How can a small helical protein cover a nonpolar patch of β-strand while satisfying the backbone groups and charges around it? That is the problem posed by this site on a cupin domain-containing protein from Pseudomonadota, where strands are bordered by arginine-bearing loops.

Target sequence: MRAPIALALLLAALPAAAEEPGLARPDLLLKEVVTGMPRGERQEVTVLTASFRPGDRTVFHTHRHPVTVYVLEGAFTLEMEGRDPVVLRAGEAMVEPPGVRMTGYNRAEGPLRVVIVYVAEPGTPFLDRVH

Starting 63-residue minibinder: LFRIVREVLNTGMSKQEQKEFLQSLINPLDIFLMFNAGGRVSPEVRREVEETAETLQEMRDAI

A model of the two together, with the target as the first chain:
């Protein structure tokens, strides 16, 4: 009886596993070999967030270079000409291929938020609309 | 707006610098239009943005 109580108190007196400083813990979201990256020494990096209400969409468009998309919240549906639709959820990323005609959608009932990263030479259009 | 844009273009910019400057004005408008297809703003505002972007694109293409 005394030994079990003393052991329990000793265990309760041990510090909880305190978080100590250490190396960051990576979580690989995306690793992809791509084609169509811009060339040249001068590159313009564009980072934006975009918000989609339920039923919102992009225009039908292309990009001249790879576009990285990361979902902050909700579900992103990408329809690409000649390919199966892709659905990304929060915490997931993809590369939108250059020169592919596409439309992005929020087909879910909640909000969608994404991060978009684009690298291109200065003076490159961000997108080309498909009419 | 477009008189001011023309004055900036005439400050001694190279052809490449002029194209980059115009594209820096066009890209935010195209991003706005890309993500506002679903009627977030009035049709009148959207049309004005479209017309502004088209005019700047014509200026760029004339360089």
């Amino acid at each position: 009886m005394r030994a079990p109580i003393a052991l329990a108190l000793l265990l309760a007196a041990l510090p909880a596993a305190a978080e100590e400083p250490g190396l960051a813990r990576p979580d690989l979201l995306l690793k992809e070999v791509v084609t169509g990256m811009p060339r040249g020494e001068r590159q313009e990096v564009t980072v934006l967030t975009a918000s989609f209400r339920p039923g919102d969409r992009t225009v039908f468009h292309t990009h001249r270079h790879p576009v990285t998309v990361y979902v902050l919240e909700g579900a992103f549906t990408l329809e690409m000409e000649g390919r199966d639709p892709v659905v990304l959820r929060a915490g997931e990323a993809m590369v939108e291929p250059p020169g592919v005609r596409m439309t992005g959608y929020n087909r879910a009932e909640g909000p969608l938020r994404v991060v978009i990263v684009y690298v291109a030479e200065p003076g490159t259009p961000f997108l080309d609309r498909v009419h | 707006l477009f008189r001011i844009v023309r004055e900036v273009l005439n400050t001694g910019m190279s052809k490449q610098e002029q194209k980059e400057f115009l594209q820096s004005l066009i890209n935010p408008l195209d991003i706005f239009l890309m993500f506002n297809a679903g009627g977030r703003v009035s049709p009148e505002v959207r049309r004005e943005v479209e017309e502004t972007a088209e005019t700047l694109q014509e200026m760029r293409d004339a360089i």

All structures here are predictions, and every statement about binding is inferred from them without measurement.

The binder's second helix supplies most contacts: I31 and F35 reach the target's strands, while E20, Q23, N27, D30 and M34 meet its loops. Binder R40, in the following loop, and E50, in the third helix, add salt bridges. Each step mutates the baseline, the best design so far.

## Step 1

Q23->T, M34->S and R40->H sharply reduce predicted binding. No reliable complex emerges, so the cause is uncertain. Serine is probably too short to replace M34, which spans target T58, V59, H61 and L127, but the other mutations also shorten contacting side chains.

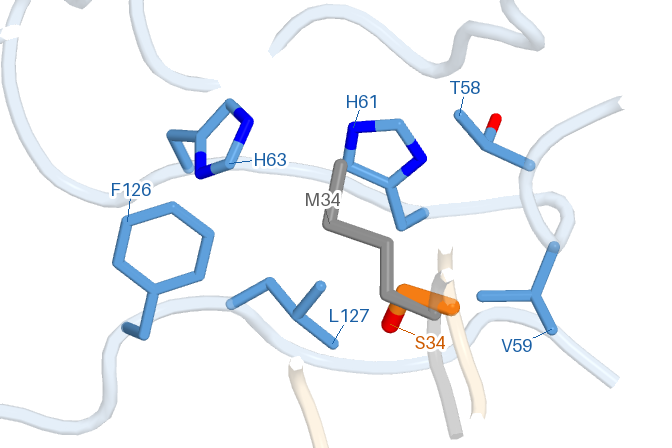
M34->S near target T58, V59, H61 and L127, with the old side chain gray, the new one orange and target residues blue. Dashes in these pictures mark polar contacts in a single prediction; a bond that most other predictions lack is treated as absent in the text.

## Step 2

With I31->V, R40->A and R60->M, predicted affinity decreases. Valine still meets target L48 and F126, and R60 only grazed target P125. The clearest loss is at position 40, where alanine gives up a salt bridge to target D56 and a hydrogen bond to the S51 backbone.

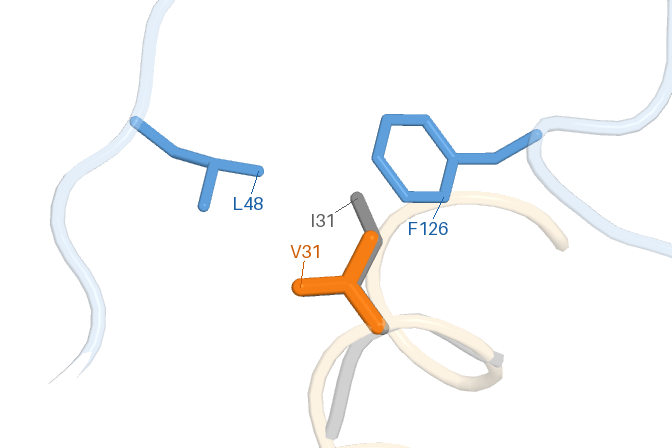
I31->V beside target L48 and F126.

## Step 3

E20->F, N27->G and G38->T make a far poorer predicted binder, with no dependable placement. Phenylalanine cannot reproduce E20's salt bridge to target R42. Glycine removes the amide with which N27 hydrogen-bonds to the backbone of target T124 and F126, and also tends to destabilize helices.

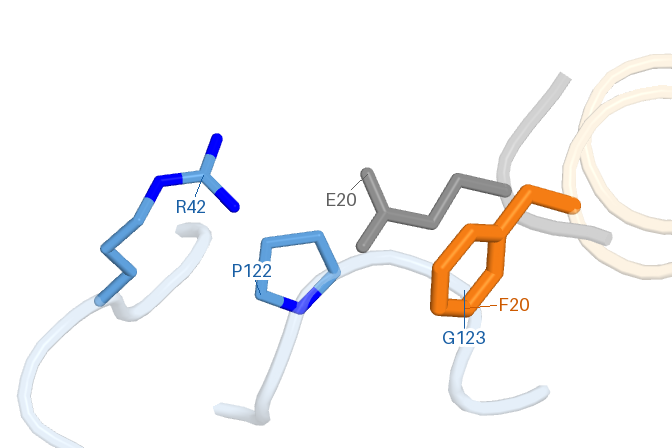
E20->F near target R42 and P122.

## Step 4

The variant with E20->R, M34->Q and R60->F is predicted to bind much more weakly. Its orientation is unresolved, but arginine would face target R42 with like charge, and glutamine would bring a polar amide into methionine's largely nonpolar contacts.

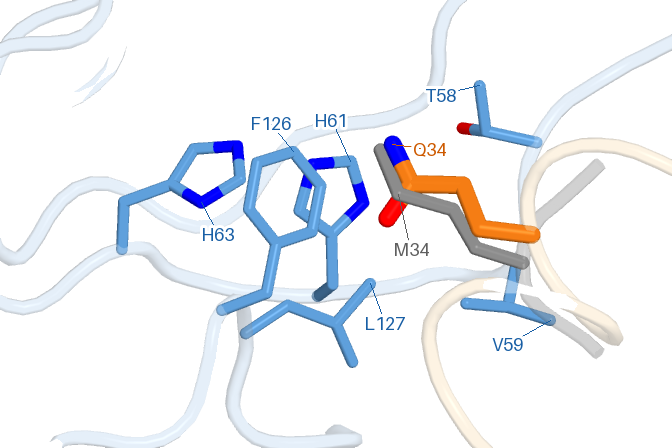
M34->Q among target T58, V59, H61 and L127.

## Step 5

Predicted binding is greatly reduced by E20->A, F35->Y and R46->A, and the binding mode becomes uncertain. Baseline F35 nestles against target L48, A50, F52, T58 and I116, where an added hydroxyl might be buried without a partner. Alanine also forfeits the R42 salt bridge.

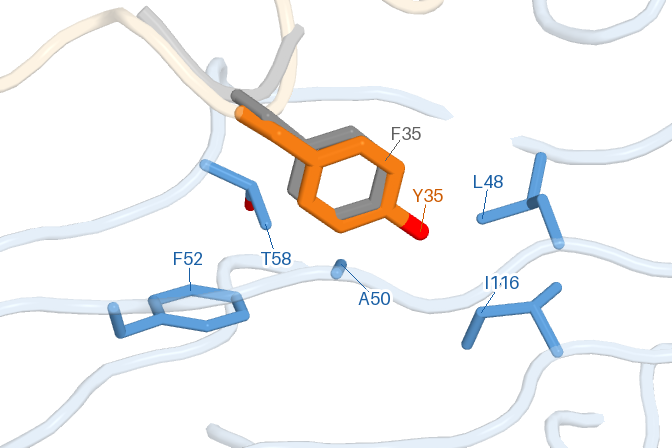
F35->Y with target L48, A50, F52 and I116.

## Step 6

D30->A, R46->Q and E50->K leave predicted binding essentially unchanged, and the baseline stays. Contact with target L127 thins and E50's salt bridge to target R129 disappears. Removing R46's like charge near R129 may compensate, as may a new backbone hydrogen bond from binder G38 to target R53.

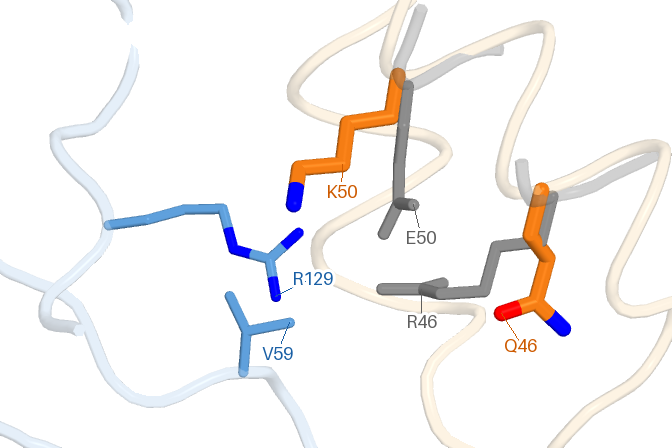
R46->Q and E50->K near target V59 and R129.

## Step 7

F35->M with R46->Y gives a poorer predicted binder. Methionine retains target A50 and F52 but loses L48, T58 and I116, suggesting that a flexible chain fills this space less well than a ring. Binder M34 also loses target H61, although binder E54 gains a salt bridge to target R129.

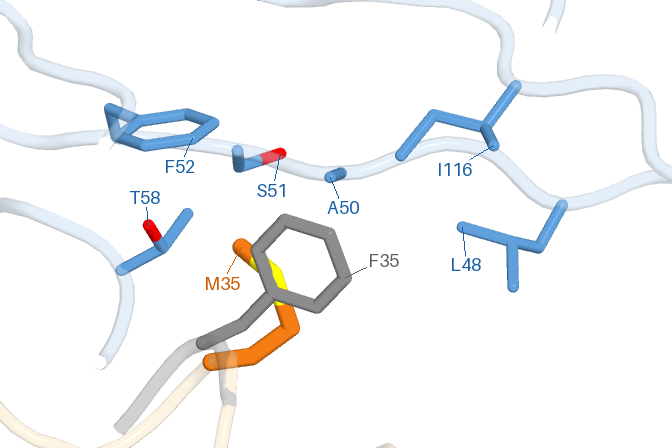
F35->M beside target A50, F52, T58 and I116.

## Step 8

After E20->D and I31->Q, predicted affinity decreases steeply, leaving no trustworthy arrangement. Aspartate keeps the charge but may not reach target R42, while glutamine would set a polar group against hydrophobic target L48 and F126. Either could be responsible.

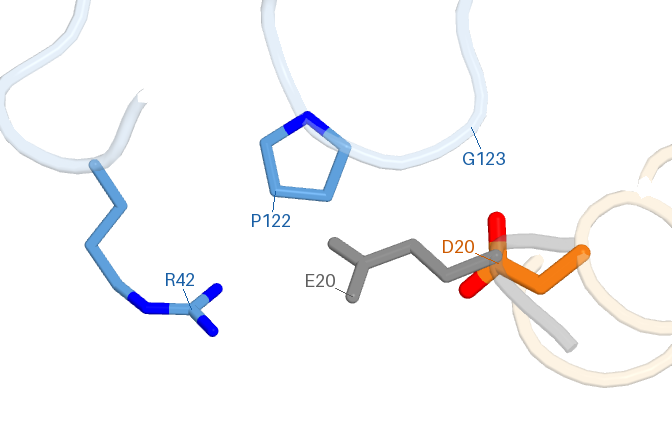
E20->D near target R42 and P122.

## Step 9

E20->D, F35->Y and E50->D yield a much poorer predicted binder that cannot be placed with confidence. The mutations look conservative, yet together they shorten the acids facing target R42 and R129 and add a hydroxyl at the nonpolar patch.

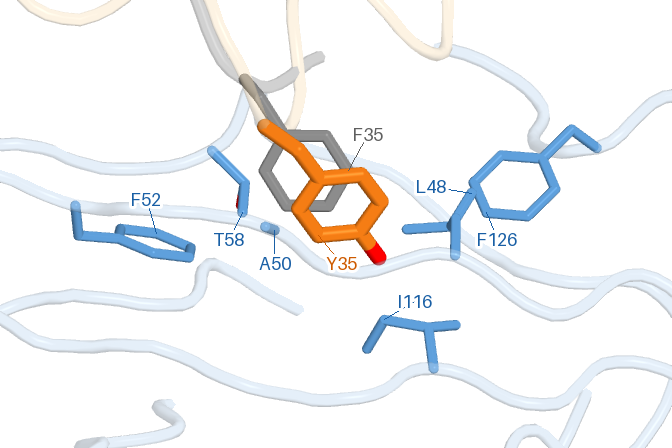
F35->Y facing target A50, F52 and I116.

## Step 10

With V8->R and A37->V, predicted binding is improved, and both mutations enter the baseline. Position 8, in the first helix, makes no persistent target contact. In the loop, alanine only skimmed target R57, T58 and V59, whereas valine rests against R57 and V59. Its extra methyl groups are the likelier source of the gain.

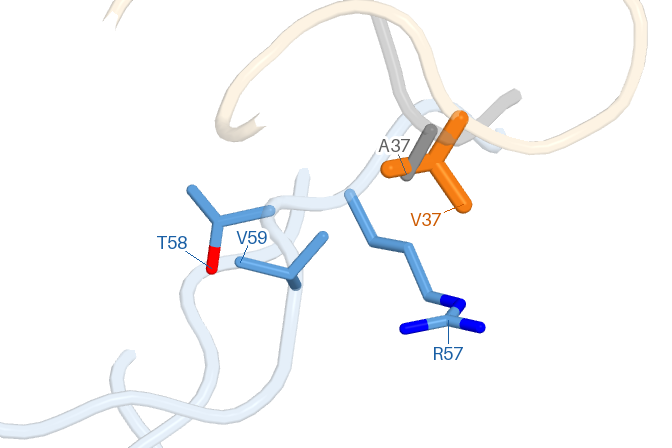
A37->V alongside target R57, T58 and V59.

## Step 11

E20->D, L33->F and F35->Y greatly reduce predicted binding, with no credible complex to inspect. L33 only brushed target V59 and R129. The other two mutations recur from step 9, casting suspicion on that pair without separating their effects.

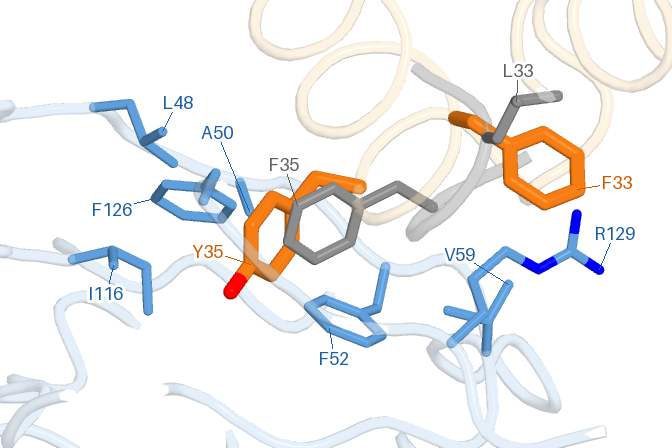
F35->Y and L33->F with target A50, F52, V59, I116 and R129.

## Step 12

Combining M34->Y, R40->Q and E50->Q lowers predicted affinity substantially. Tyrosine keeps target V59 and L127 and reaches R129, but loses T58, H61 and the backbone-to-backbone hydrogen bond with V59. The bulky ring may displace the helix, since binder D30 also leaves target L127. Both glutamines surrender salt bridges.

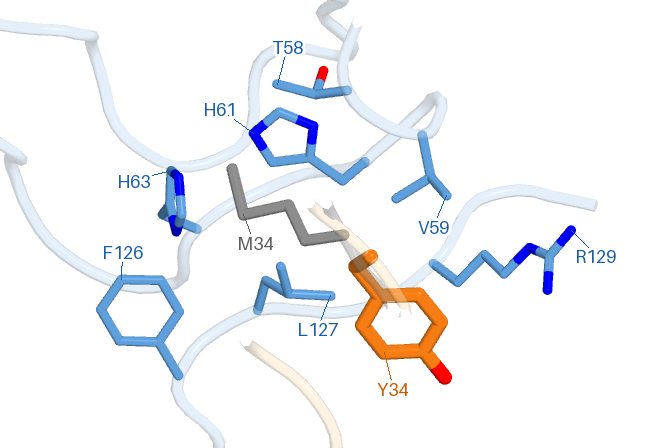
M34->Y near target V59, H61, L127 and R129.

## Step 13

The design carrying R3->E, V37->A and R46->Y is predicted to bind more weakly. Position 3 has no lasting target contact, and tyrosine only grazes target V59 and R129. Alanine keeps V59 but loses target R57, supporting a role for valine in step 10.

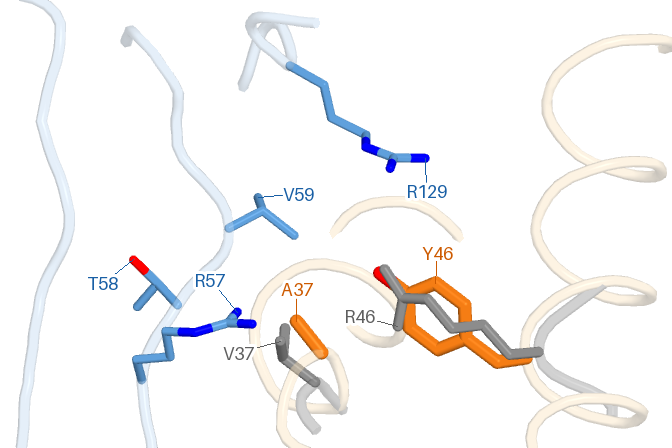
V37->A and R46->Y near target R57, V59 and R129.

## Step 14

Predicted affinity decreases with L33->M and R40->K. Lysine preserves the bonds to target S51 and D56, methionine remains marginal beside target V59, and binder V37 even gains target T58. The contacts do not explain this decline.

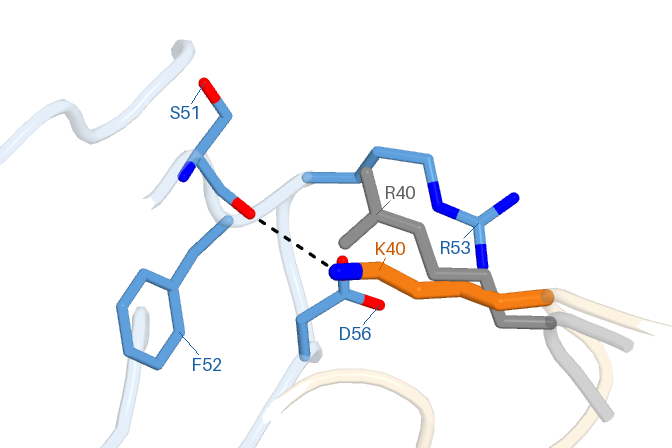
R40->K beside target S51, R53 and D56.

## Step 15

L33->I and F35->M reduce predicted binding. Isoleucine stays peripheral, while methionine again misses target T58 and I116. Binder M34 exchanges target H61 for F126. The resemblance to step 7 points toward loss of the phenyl ring as the cause.

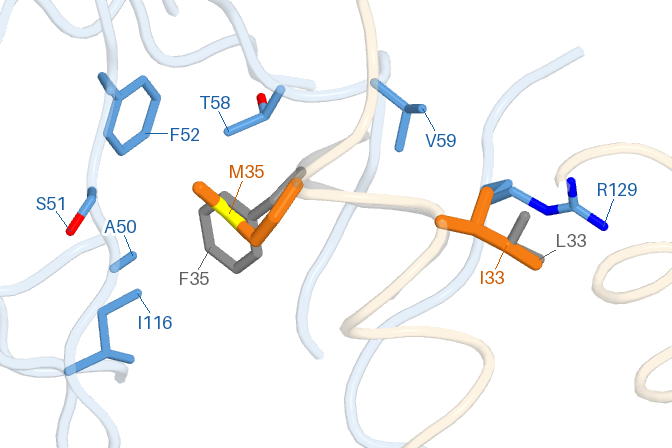
F35->M and L33->I with target A50, F52, V59 and I116.

## Step 16

R40->Q and E50->N leave predicted affinity about level, and neither is kept. The neutral amides replace salt bridges with hydrogen bonds to target D56 and R129, and position 40 no longer sets a positive charge beside target R53. This tolerance makes M34->Y the leading suspect in step 12.

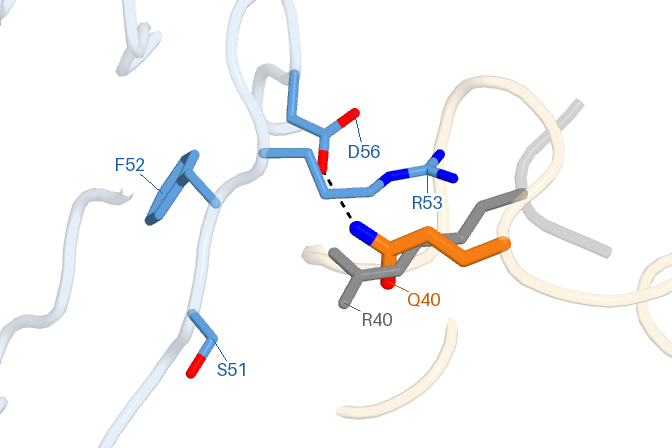
R40->Q near target R53 and D56.

## Step 17

I4->E, D30->L and R46->Y produce a better predicted binder, which becomes the baseline. Position 4 makes no regular target contact. Leucine offers target L127 a hydrophobic partner in place of a carboxylate, while tyrosine removes the like charge near target R129. Binder V37 gains target T58, and E50 lies closer against R129. Leucine is an attractive explanation, since R46->Y also appears in two poorer variants, but no mutation is isolated.

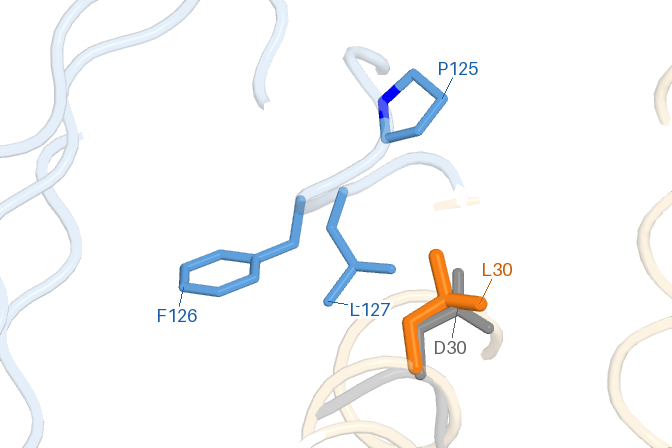
D30->L beside target F126 and L127.

## Step 18

With E20->K, N27->H and I31->Q, predicted binding is much reduced and no convincing orientation remains. Lysine would repel target R42, histidine may not reproduce asparagine's hydrogen bonds to the target backbone, and glutamine again puts polarity opposite target L48 and F126.

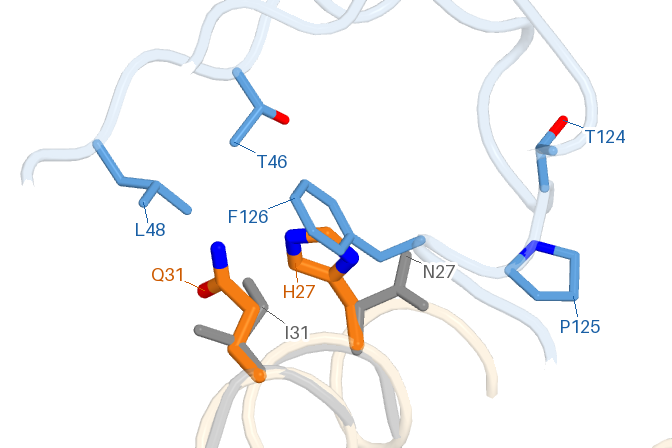
N27->H and I31->Q near target L48, T124 and F126, with the variant laid onto the earlier design's pose.

## Step 19

Q23->Y, M34->L and F35->W are predicted to make the design bind far more weakly, and its position is again uncertain. Tyrosine may crowd the target's G123 to P125 stretch, branched leucine lacks methionine's reach, and tryptophan may be too large for the phenylalanine site.

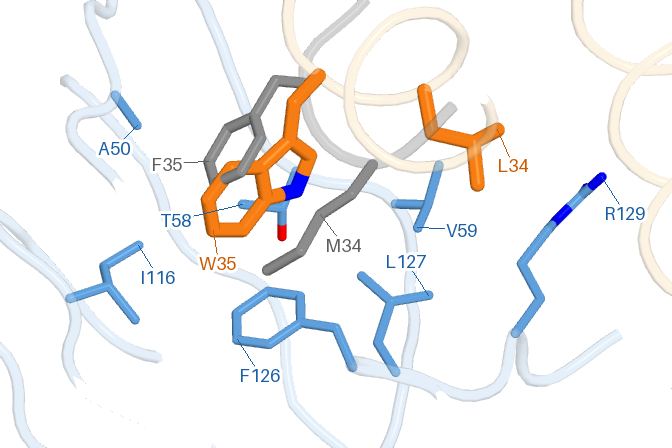
F35->W and M34->L with target A50, T58, V59, I116 and L127.

## The resulting design

The best design overall comes from step 17: LFREVRERLNTGMSKQEQKEFLQSLINPLLIFLMFNVGGRVSPEVYREVEETAETLQEMRDAI

It carries I4->E, V8->R, D30->L, A37->V and R46->Y. Its interface is modelled with confidence, and its predicted binding is greatly improved over the start.

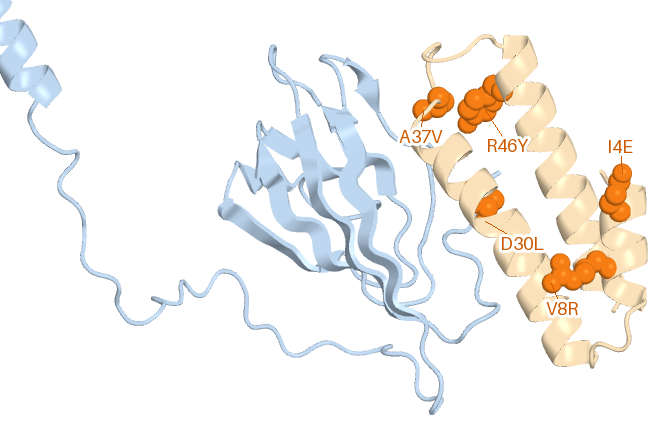
The final complex, with the target pale blue, the binder pale orange and side chains that differ from the start as orange spheres.

## What this target asks of a binder

The predictions favor a closely fitted hydrophobic center: binder F35 against target A50, F52, T58 and I116; I31 against L48 and F126; and M34 across T58, V59, H61 and L127, with its backbone bonded to V59. They also favor extending this surface with L30 against target L127 and V37 against R57 to V59.

Along the target's loop, the favored binder residues are E20 to pair with R42, Q23 to lie beside G123 to P125, and N27 to hydrogen-bond with the backbone. These are never changed alone, so their individual importance is unsettled. Binder positions 40 and 50 appear more forgiving, accepting neutral amides that still hydrogen-bond to target D56 and R129.

The predictions argue against added polarity at binder positions 31, 34 and 35, altered size or shape at 34 and 35, and positive charge facing target R42. They favor preserving the central fit and adding modest nonpolar contacts at its edges.